# Mutating a nanobody against an Actinomycetes N-acetyltransferase

Target N-acetyltransferase: MIATTRTEPWAEGDLELLRRLNAPEMTAHLGGPETEDRLVDRHRRYLAPGAGRMFRVEVDGVPAGSVGYWARSWRGEPVWEVGWGVLPEFQGRGVATAAARAAVGFARAAGERRWARAFPSVDHPASNAVCRRAGFTFLGEVDFEYPPGCPIRCNDWGVEL

Starting nanobody (numbered sequentially, not by an antibody scheme): EVQLQASGGGFVQPGGSLRLSCAASGATFGVFASGWFRQAPGKEREFVSAIRNNDGSTHYYADSVKGRFTISRDNSKNTVYLQMNSLRAEDTATYYCAWPGRRGDSGGYLYWGQGTQVTVSS

The predicted pose of the binder on its target:
């Protein structure tokens, strides 16, 4: 049976969830955990976002991950970029797919941009599968940069809002 | 709060060399990437070089510095270096180091050091 997945606005109490998402096993491909100072700084940005919004993902009332949409300029067009992270004990249960669908819905309701996009690495099959299952259309393999100046090969997945 | 400190700038003749260093105060683990930028008076800040350290160091250079500059990292000291050889007058600028935030918050380079001046002149 699929558990109830909910998305709630990021709140002051969610720093502990952010610490759990910062675990070594969750961040190895990102160069390891952020220091506590960096986590607190990112938490503050989530609480007071410029454009976009971040959300806590819950499964049956238990914090399970994060999802959000944020501003990006892509090839001269403003888009909403969508991203997510799900704690290991909640992976493989459709949680990321449900969260991604919710974030697209929130991005659509926010308006202002024609596209929700996700740019998973070509080497991350799980993230690409989430895009497909969440209803994103594959738009091609692209040269992405993160951080700026550092190319990576990504798949461009989009939903017209 | 993370503070970056760029150092090693100075006054050098054309054809000379300098080595810049960038170190963080406060413990910083798992730095995914580091970048060097420069800004000459009246110009926009421009990308110089970056190193990405995911499973081995990958190096990137602006075309204007390829073959002359080498970026490197000492993980044990949490320090990034920029070796600048065959310096030219057009390399005169304030040089900045920077570290990115996490990708999922619209971050680019979020943490910047104070600049160090490099002056190449006869």
């Amino acid at each position: 049976m699929i558990a109830t997945t909910r998305t709630e606005p990021w709140a002051e109490g969610d720093l502990e969830l952010l610490r759990r998402l910062n675990a070594p096993e969750m961040t190895a491909h990102l160069g390891g955990p952020e220091t506590e100072d960096r986590l607190v700084d990112r938490h503050r940005r989530y609480l007071a976002p410029g454009a976009g919004r971040m959300f806590r993902v819950e499964v049956d009332g238990v914090p399970a991950g994060s999802v959000g949409y944020w501003a990006r300029s892509w090839r001269g067009e403003p888009v909403w970029e969508v991203g997510w992270g799900v704690l290991p004990e909640f992976q493989g249960r459709g949680v990321a797919t449900a969260a991604a669908r919710a974030a697209v819905g929130f991005a659509r309701a926010a308006g202002e941009r024609r596209w929700a996009r996700a740019f998973p690495s070509v080497d991350h099959p799980a993230s690409n599968a989430v895009c497909r299952r969440a209803g994103f259309t594959f738009l091609g393999e692209v040269d992405f940069e993160y951080p700026p100046g550092c190319p990576i090969r990504c798949n461009d997945w989009g939903v017209e809002l | 709060e993370v503070q970056l400190q760029a150092s090693g700038g100075g006054f050098v003749q054309p054809g000379g060399s300098l080595r810049l260093s960038c170190a963080a105060s406060g413990a910083t683990f798992g730095v995914f990437a580091s970048g060097w930028f420069r800004q000459a008076p009246g110009k926009e800040r421009e990308f110089v070089s970056a190193i990405r350290n995911n499973d081995g160091s990958t190096h990137y250079y602006a075309d204007s510095v390829k073959g002359r500059f080498t970026i490197s990292r000492d993980n044990s000291k949490n320090t990034v270096y920029l070796q600048m050889n065959s310096l030219r007058a057009e390399d005169t600028a304030t040089y900045y180091c920077a570290w990115p935030g996490r990708r999922g918050d619209s971050g680019g380079y979020l943490y910047w050091g104070q600049g160090t001046q490099v002056t190449v002149s006869s």

All structures and binding effects described here were computed, and experiments would be needed to confirm them.

## R52->Y/Y109->M/Y111->N

With R52->Y/Y109->M/Y111->N, predicted binding came out far weaker than for the parent sequence. Binder R52, in CDR2, had hydrogen-bonded to the target backbone at Y146 and P151. In CDR3, Y109 had rested against target P147 and P148, while Y111 had lain against target R38 and hydrogen-bonded to D41. The variant could not be placed reliably, so its contacts were unknown.

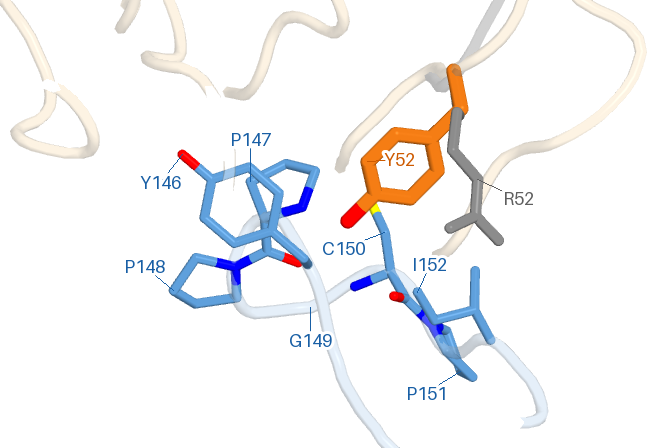
R52->Y overlaid on the parent pose, with the old side chain gray, the new one orange and target residues Y146 to I152 blue. In every panel, a dashed line is a polar contact in that particular model; a bond that most other predictions lack is treated as absent in the text.

## R102->W/Y111->T

Scoring R102->W/Y111->T suggested much poorer binding to the target. In CDR3, R102 had contacted target L30, E34 and R42 and hydrogen-bonded to the G32 backbone. No dependable pose emerged. A rigid indole may have fitted this site poorly, or threonine may have been too short to replace Y111.

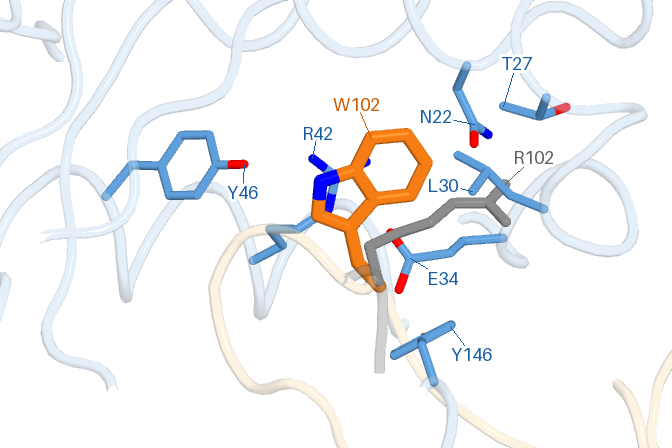
R102->W near target L30, E34, R42 and Y146.

## A33->V/R103->I/Y111->E

The binder was changed by A33->V/R103->I/Y111->E, and a severe predicted impairment followed. A33, in CDR1, had touched target P147, while R103, in CDR3, had formed a salt bridge with target E81 and lain against F119, F144 and Y146. Isoleucine could not supply that charge, but the pose was too uncertain to identify a cause.

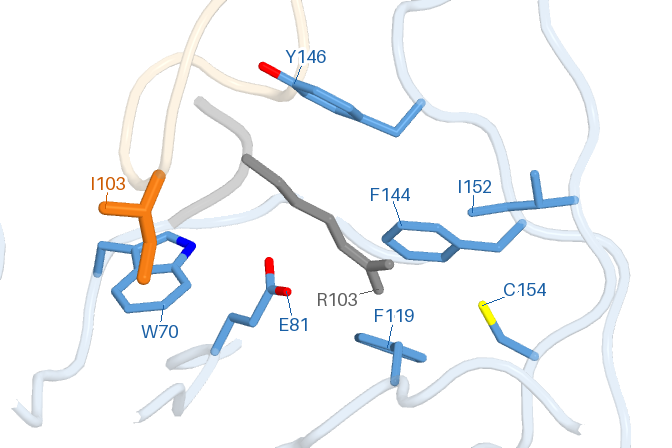
R103->I overlaid on the parent pose, near target E81, F119, F144 and Y146.

## D105->M/Y109->S/Y111->R

Computationally, the binder carrying D105->M/Y109->S/Y111->R bound very unfavorably compared with the parent sequence. The mutations removed two CDR3 tyrosine rings and the aspartate that had paired with target R45. No trustworthy structure resulted, although a more positive loop plausibly suited the target's arginine-rich helix poorly.

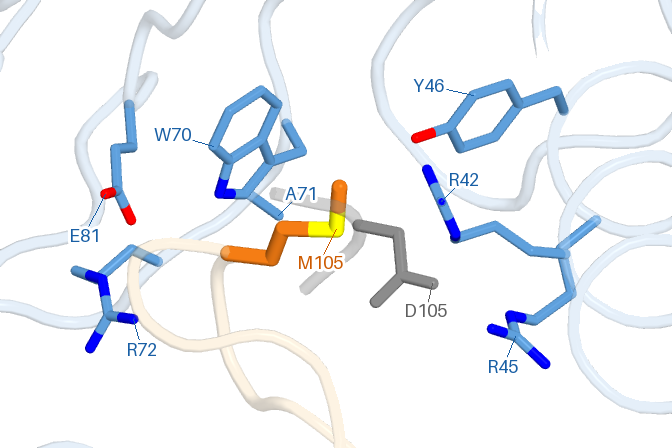
D105->M overlaid on the parent pose, near target R42, R45 and Y46.

## G104->L/D105->E

The G104->L/D105->E mutant looked like a large step backward in the predictions. Binder G104 had only grazed target Y46, M54 and W70, and D105 had paired with target R45. Since glutamate retained the charge, added bulk or lost glycine flexibility seemed likelier causes, but no reliable pose was available to check this.

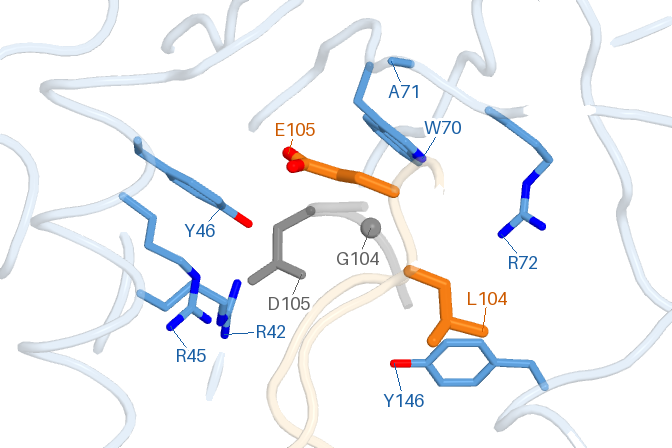
G104->L/D105->E overlaid on the parent pose, near target R42, R45, Y46 and W70.

## G30->D/R103->Y

The modelled interaction of the G30->D/R103->Y variant gained strength over the parent sequence. Binder position 103 gave up its salt bridge to target E81. The tyrosine instead settled against target L30 and W70, with its backbone hydrogen-bonded to Y46. In CDR1, G30 had skimmed target G31 to P33, whereas D30 lightly touched target P33, T35 and R38. Framework Y60 lost its hydrogen bond to target P151.

Aromatic packing, an acidic group near target R38, or both may have outweighed the losses. This variant became the parent sequence.

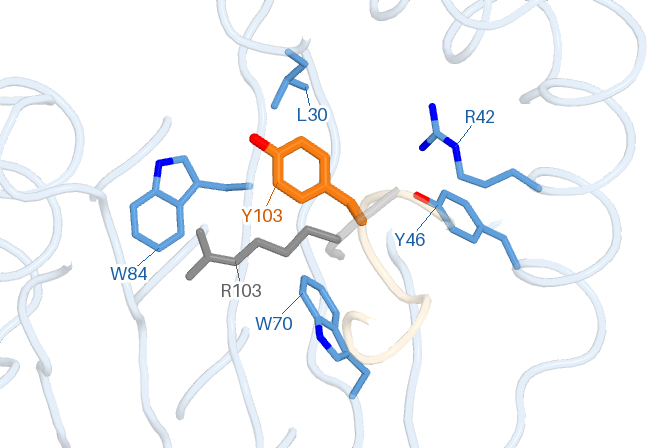
R103->Y near target L30, Y46 and W70, with the earlier binder overlaid on the new pose.

## A50->P/Y111->D

With A50->P/Y111->D, computed binding was much weaker than for the parent sequence. A50, in CDR2, had made only slight contact with target C150, and binder Y111 had leaned on target R38. The binder's placement was unresolved. Proline may have distorted its strand, and aspartate lacked the tyrosine's broad surface.

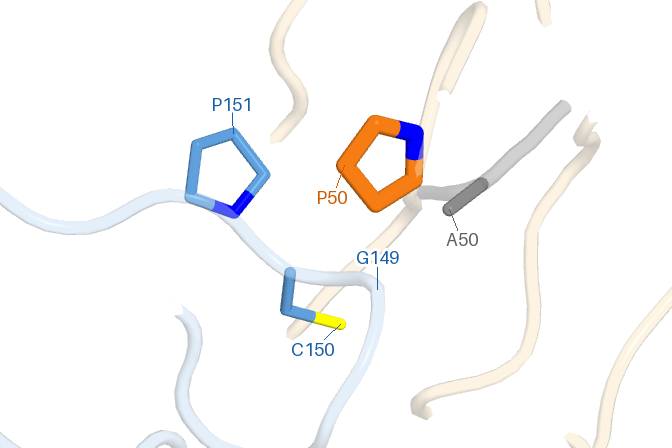
A50->P near target G149, C150 and P151.

## T28->L/F29->L/G108->S

Scoring T28->L/F29->L/G108->S suggested better binding to the target. In CDR1, T28 and F29 had brushed target T35. Now the L28 backbone hydrogen-bonded to target R38, which L29 also touched lightly. In CDR3, S108 remained as marginal to target P148 as the glycine had been.

Binder Y103, D105 and S106 gained packing against target R42, R45 and Y146, respectively, while binder G101, R102 and Y103 gave up some earlier contacts. Because the new side chains touched little, the benefit may have come from repositioned loops. All three mutations were carried into the parent sequence.

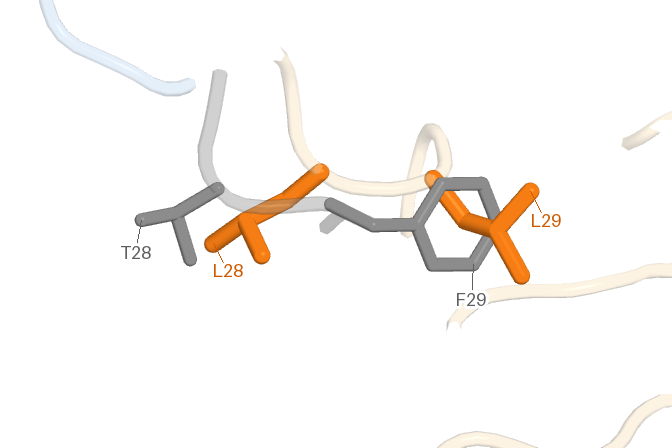
T28->L/F29->L, with the earlier binder overlaid on the new pose and no target residue near enough to be drawn.

## F32->Y/Y103->P/G104->F

Changing the binder by F32->Y/Y103->P/G104->F greatly impaired predicted binding. In CDR1, Y32 kept the phenylalanine's contacts with target L30, Y146 and P147. Binder P103 met target L30 and Y146 but no longer R42, and F104 pressed against target M54 and W70. Elsewhere, binder S106 left target Y146, and Y111 lost its hydrogen bond to target D41. The added packing may have come at the cost of straining CDR3.

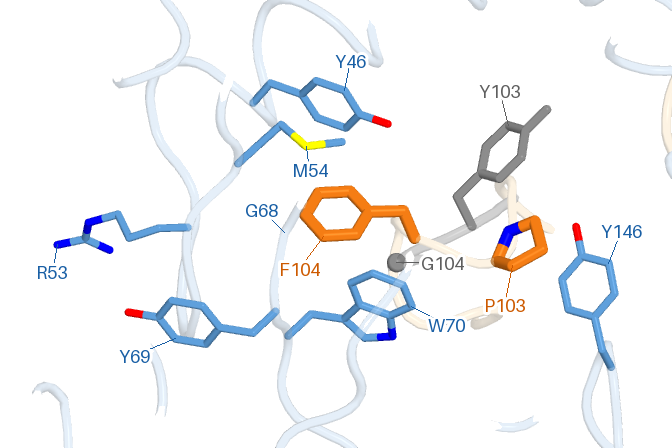
Y103->P/G104->F near target M54, W70 and Y146.

## F32->D/N53->R/Y103->F

Computationally, the binder carrying F32->D/N53->R/Y103->F bound far less favorably than the parent sequence. Binder D32 hydrogen-bonded to target Y146 but lost the ring's contact with P147. In CDR2, R53 lacked the backbone hydrogen bond that N53 had made to target G31. Binder F103 moved from target L30 and R42 to M54, W70, G83 and W84. Placing a carboxylate beside the nonpolar target L30 was one plausible penalty.

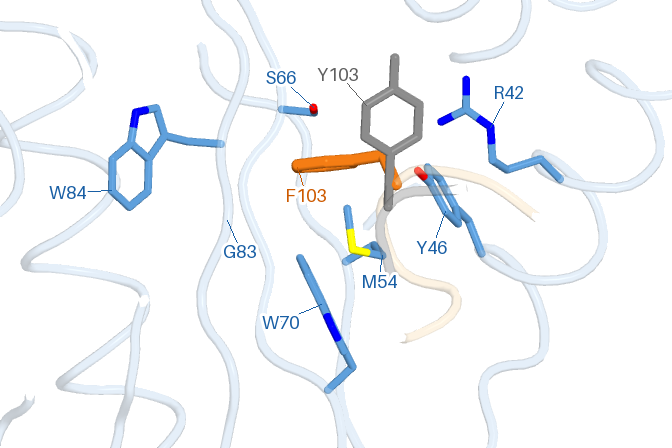
Y103->F near target M54, W70, G83 and W84.

## L28->P/R52->K/Y103->R

The L28->P/R52->K/Y103->R mutant looked like a step backward in predicted binding. Binder P28 touched target T35 instead of hydrogen-bonding to R38. Binder K52 still bonded to the target backbone at Y146, but not at C150 or P151, perhaps because lysine lacks arginine's broad array of donors. Restoring binder R103 recovered the salt bridge with target E81, yet the combination fell short.

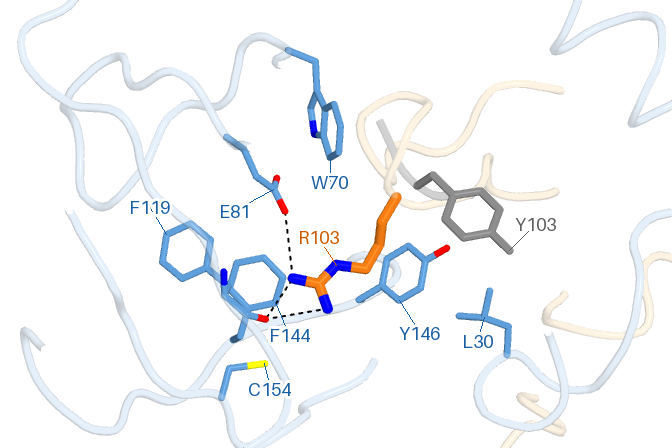
Y103->R near target E81, F119 and Y146.

## N53->W/Y111->D

The predicted interaction of the N53->W/Y111->D variant lost much strength against the parent sequence. Binder N53 had bonded, backbone to backbone, with target G31, and Y111 had engaged target R38 and D41. No credible pose was found. An aspartate might have been repelled by target D41, though the bulky tryptophan could also have interfered.

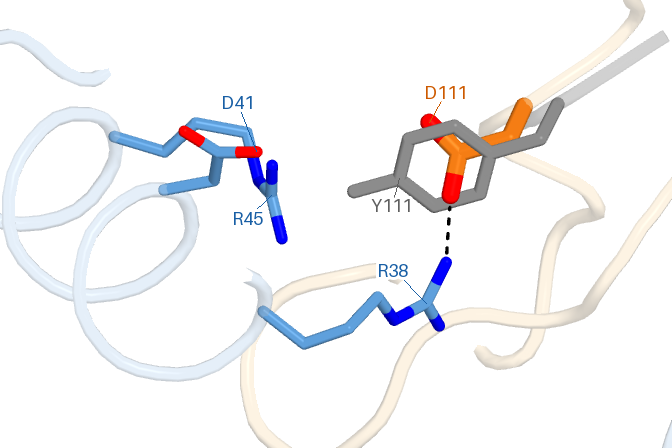
Y111->D near target R38, D41 and R45.

## L28->F/Y103->W/Y109->Q

With L28->F/Y103->W/Y109->Q, modelled binding came out far weaker than for the parent sequence. Binder L28 had bonded through its backbone to target R38, Y103 had lain against target L30 and R42, and Y109 had covered target P147 and P148. The new arrangement was uncertain, leaving crowding by larger rings and loss of tyrosine–proline packing as possible explanations.

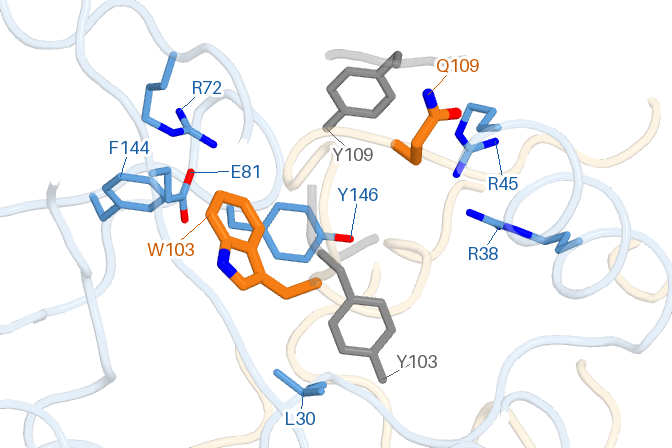
Y103->W/Y109->Q with target L30, R38, R45 and Y146.

## N54->R/Y103->Q/Y111->G

Scoring N54->R/Y103->Q/Y111->G suggested much poorer binding. In CDR2, N54 had grazed target H29, but neither R54 nor G111 held a lasting contact, and binder Q103 turned from target L30 and R42 to W70 and W84. The whole binder shifted, with its F32 abandoning target L30, Y146 and P147 for P33. Losing the hold of Y111 on the target helix may have contributed.

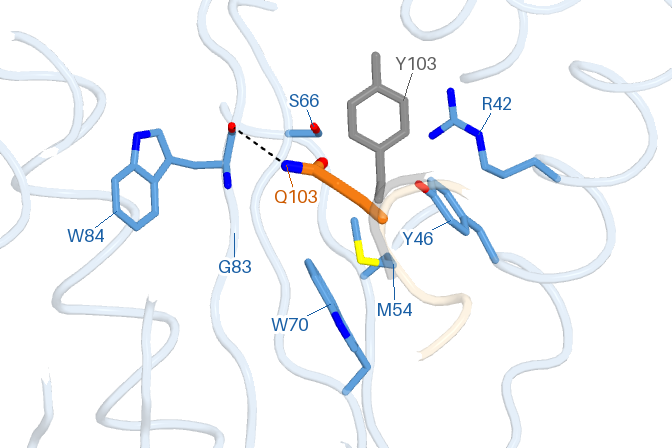
Y103->Q near target Y46, W70 and W84.

## F32->S/D105->G/Y111->K

The binder was changed by F32->S/D105->G/Y111->K, and predicted binding deteriorated sharply. Gone were the ring against target L30, Y146 and P147, the charge paired with target R45, and the tyrosine spanning target R38 and D41. Any of these losses could have mattered, and the complex could not be modelled with confidence.

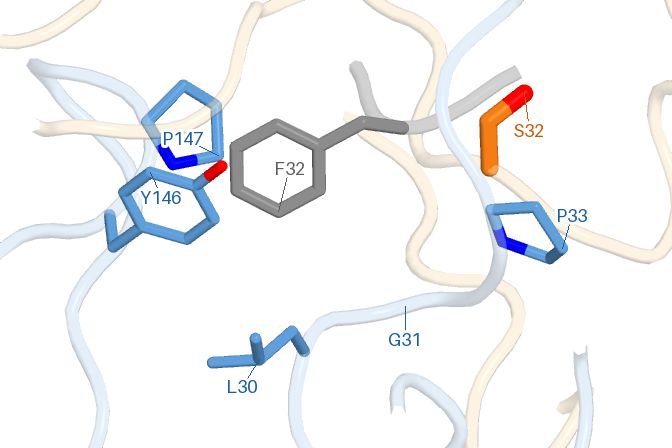
F32->S near target L30, Y146 and P147.

## The final design and what the predictions favored

The best design combined T28->L/F29->L/G30->D/R103->Y/G108->S. It had a confidently modelled interface and was predicted to bind far better than the starting nanobody.

Final sequence: EVQLQASGGGFVQPGGSLRLSCAASGALLDVFASGWFRQAPGKEREFVSAIRNNDGSTHYYADSVKGRFTISRDNSKNTVYLQMNSLRAEDTATYYCAWPGRYGDSGSYLYWGQGTQVTVSS

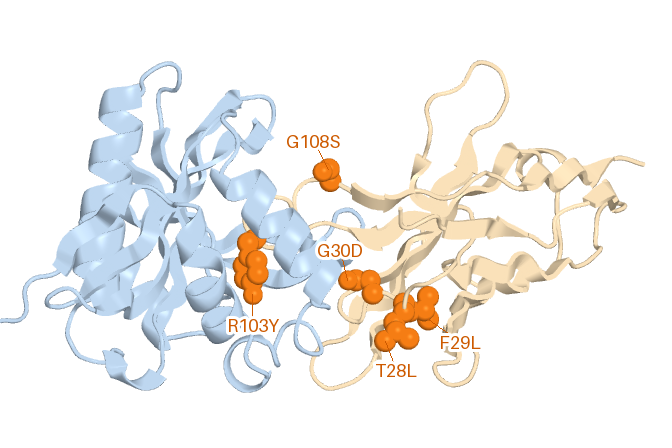
The final complex, with the target pale blue, the binder pale orange and the side chains that differ from the start shown as orange spheres.

Along the target loop from Y146 to P151, the predictions favored aromatic packing and hydrogen bonds to the backbone. Binder F32, F47, Y60 and Y109 supplied the rings, and R52 bonded along the loop. Around target L30 and G31, binder R102 provided packing and N53 a backbone hydrogen bond.

On the target's charged helix, the favored design paired binder D30 with target R38 and binder D105 with target R45. Binder W99 and Y111 lay against target R38, with Y111 also bonding to target D41. At binder position 103, tyrosine against target L30 and R42 featured in the best design, although its contribution was never isolated.

The predictions argued against replacing binder F32, R52, D105, Y109 or Y111, or enlarging G104. Every variant that did so fared worse, but each carried several mutations, so these cautions apply most firmly to the combinations examined.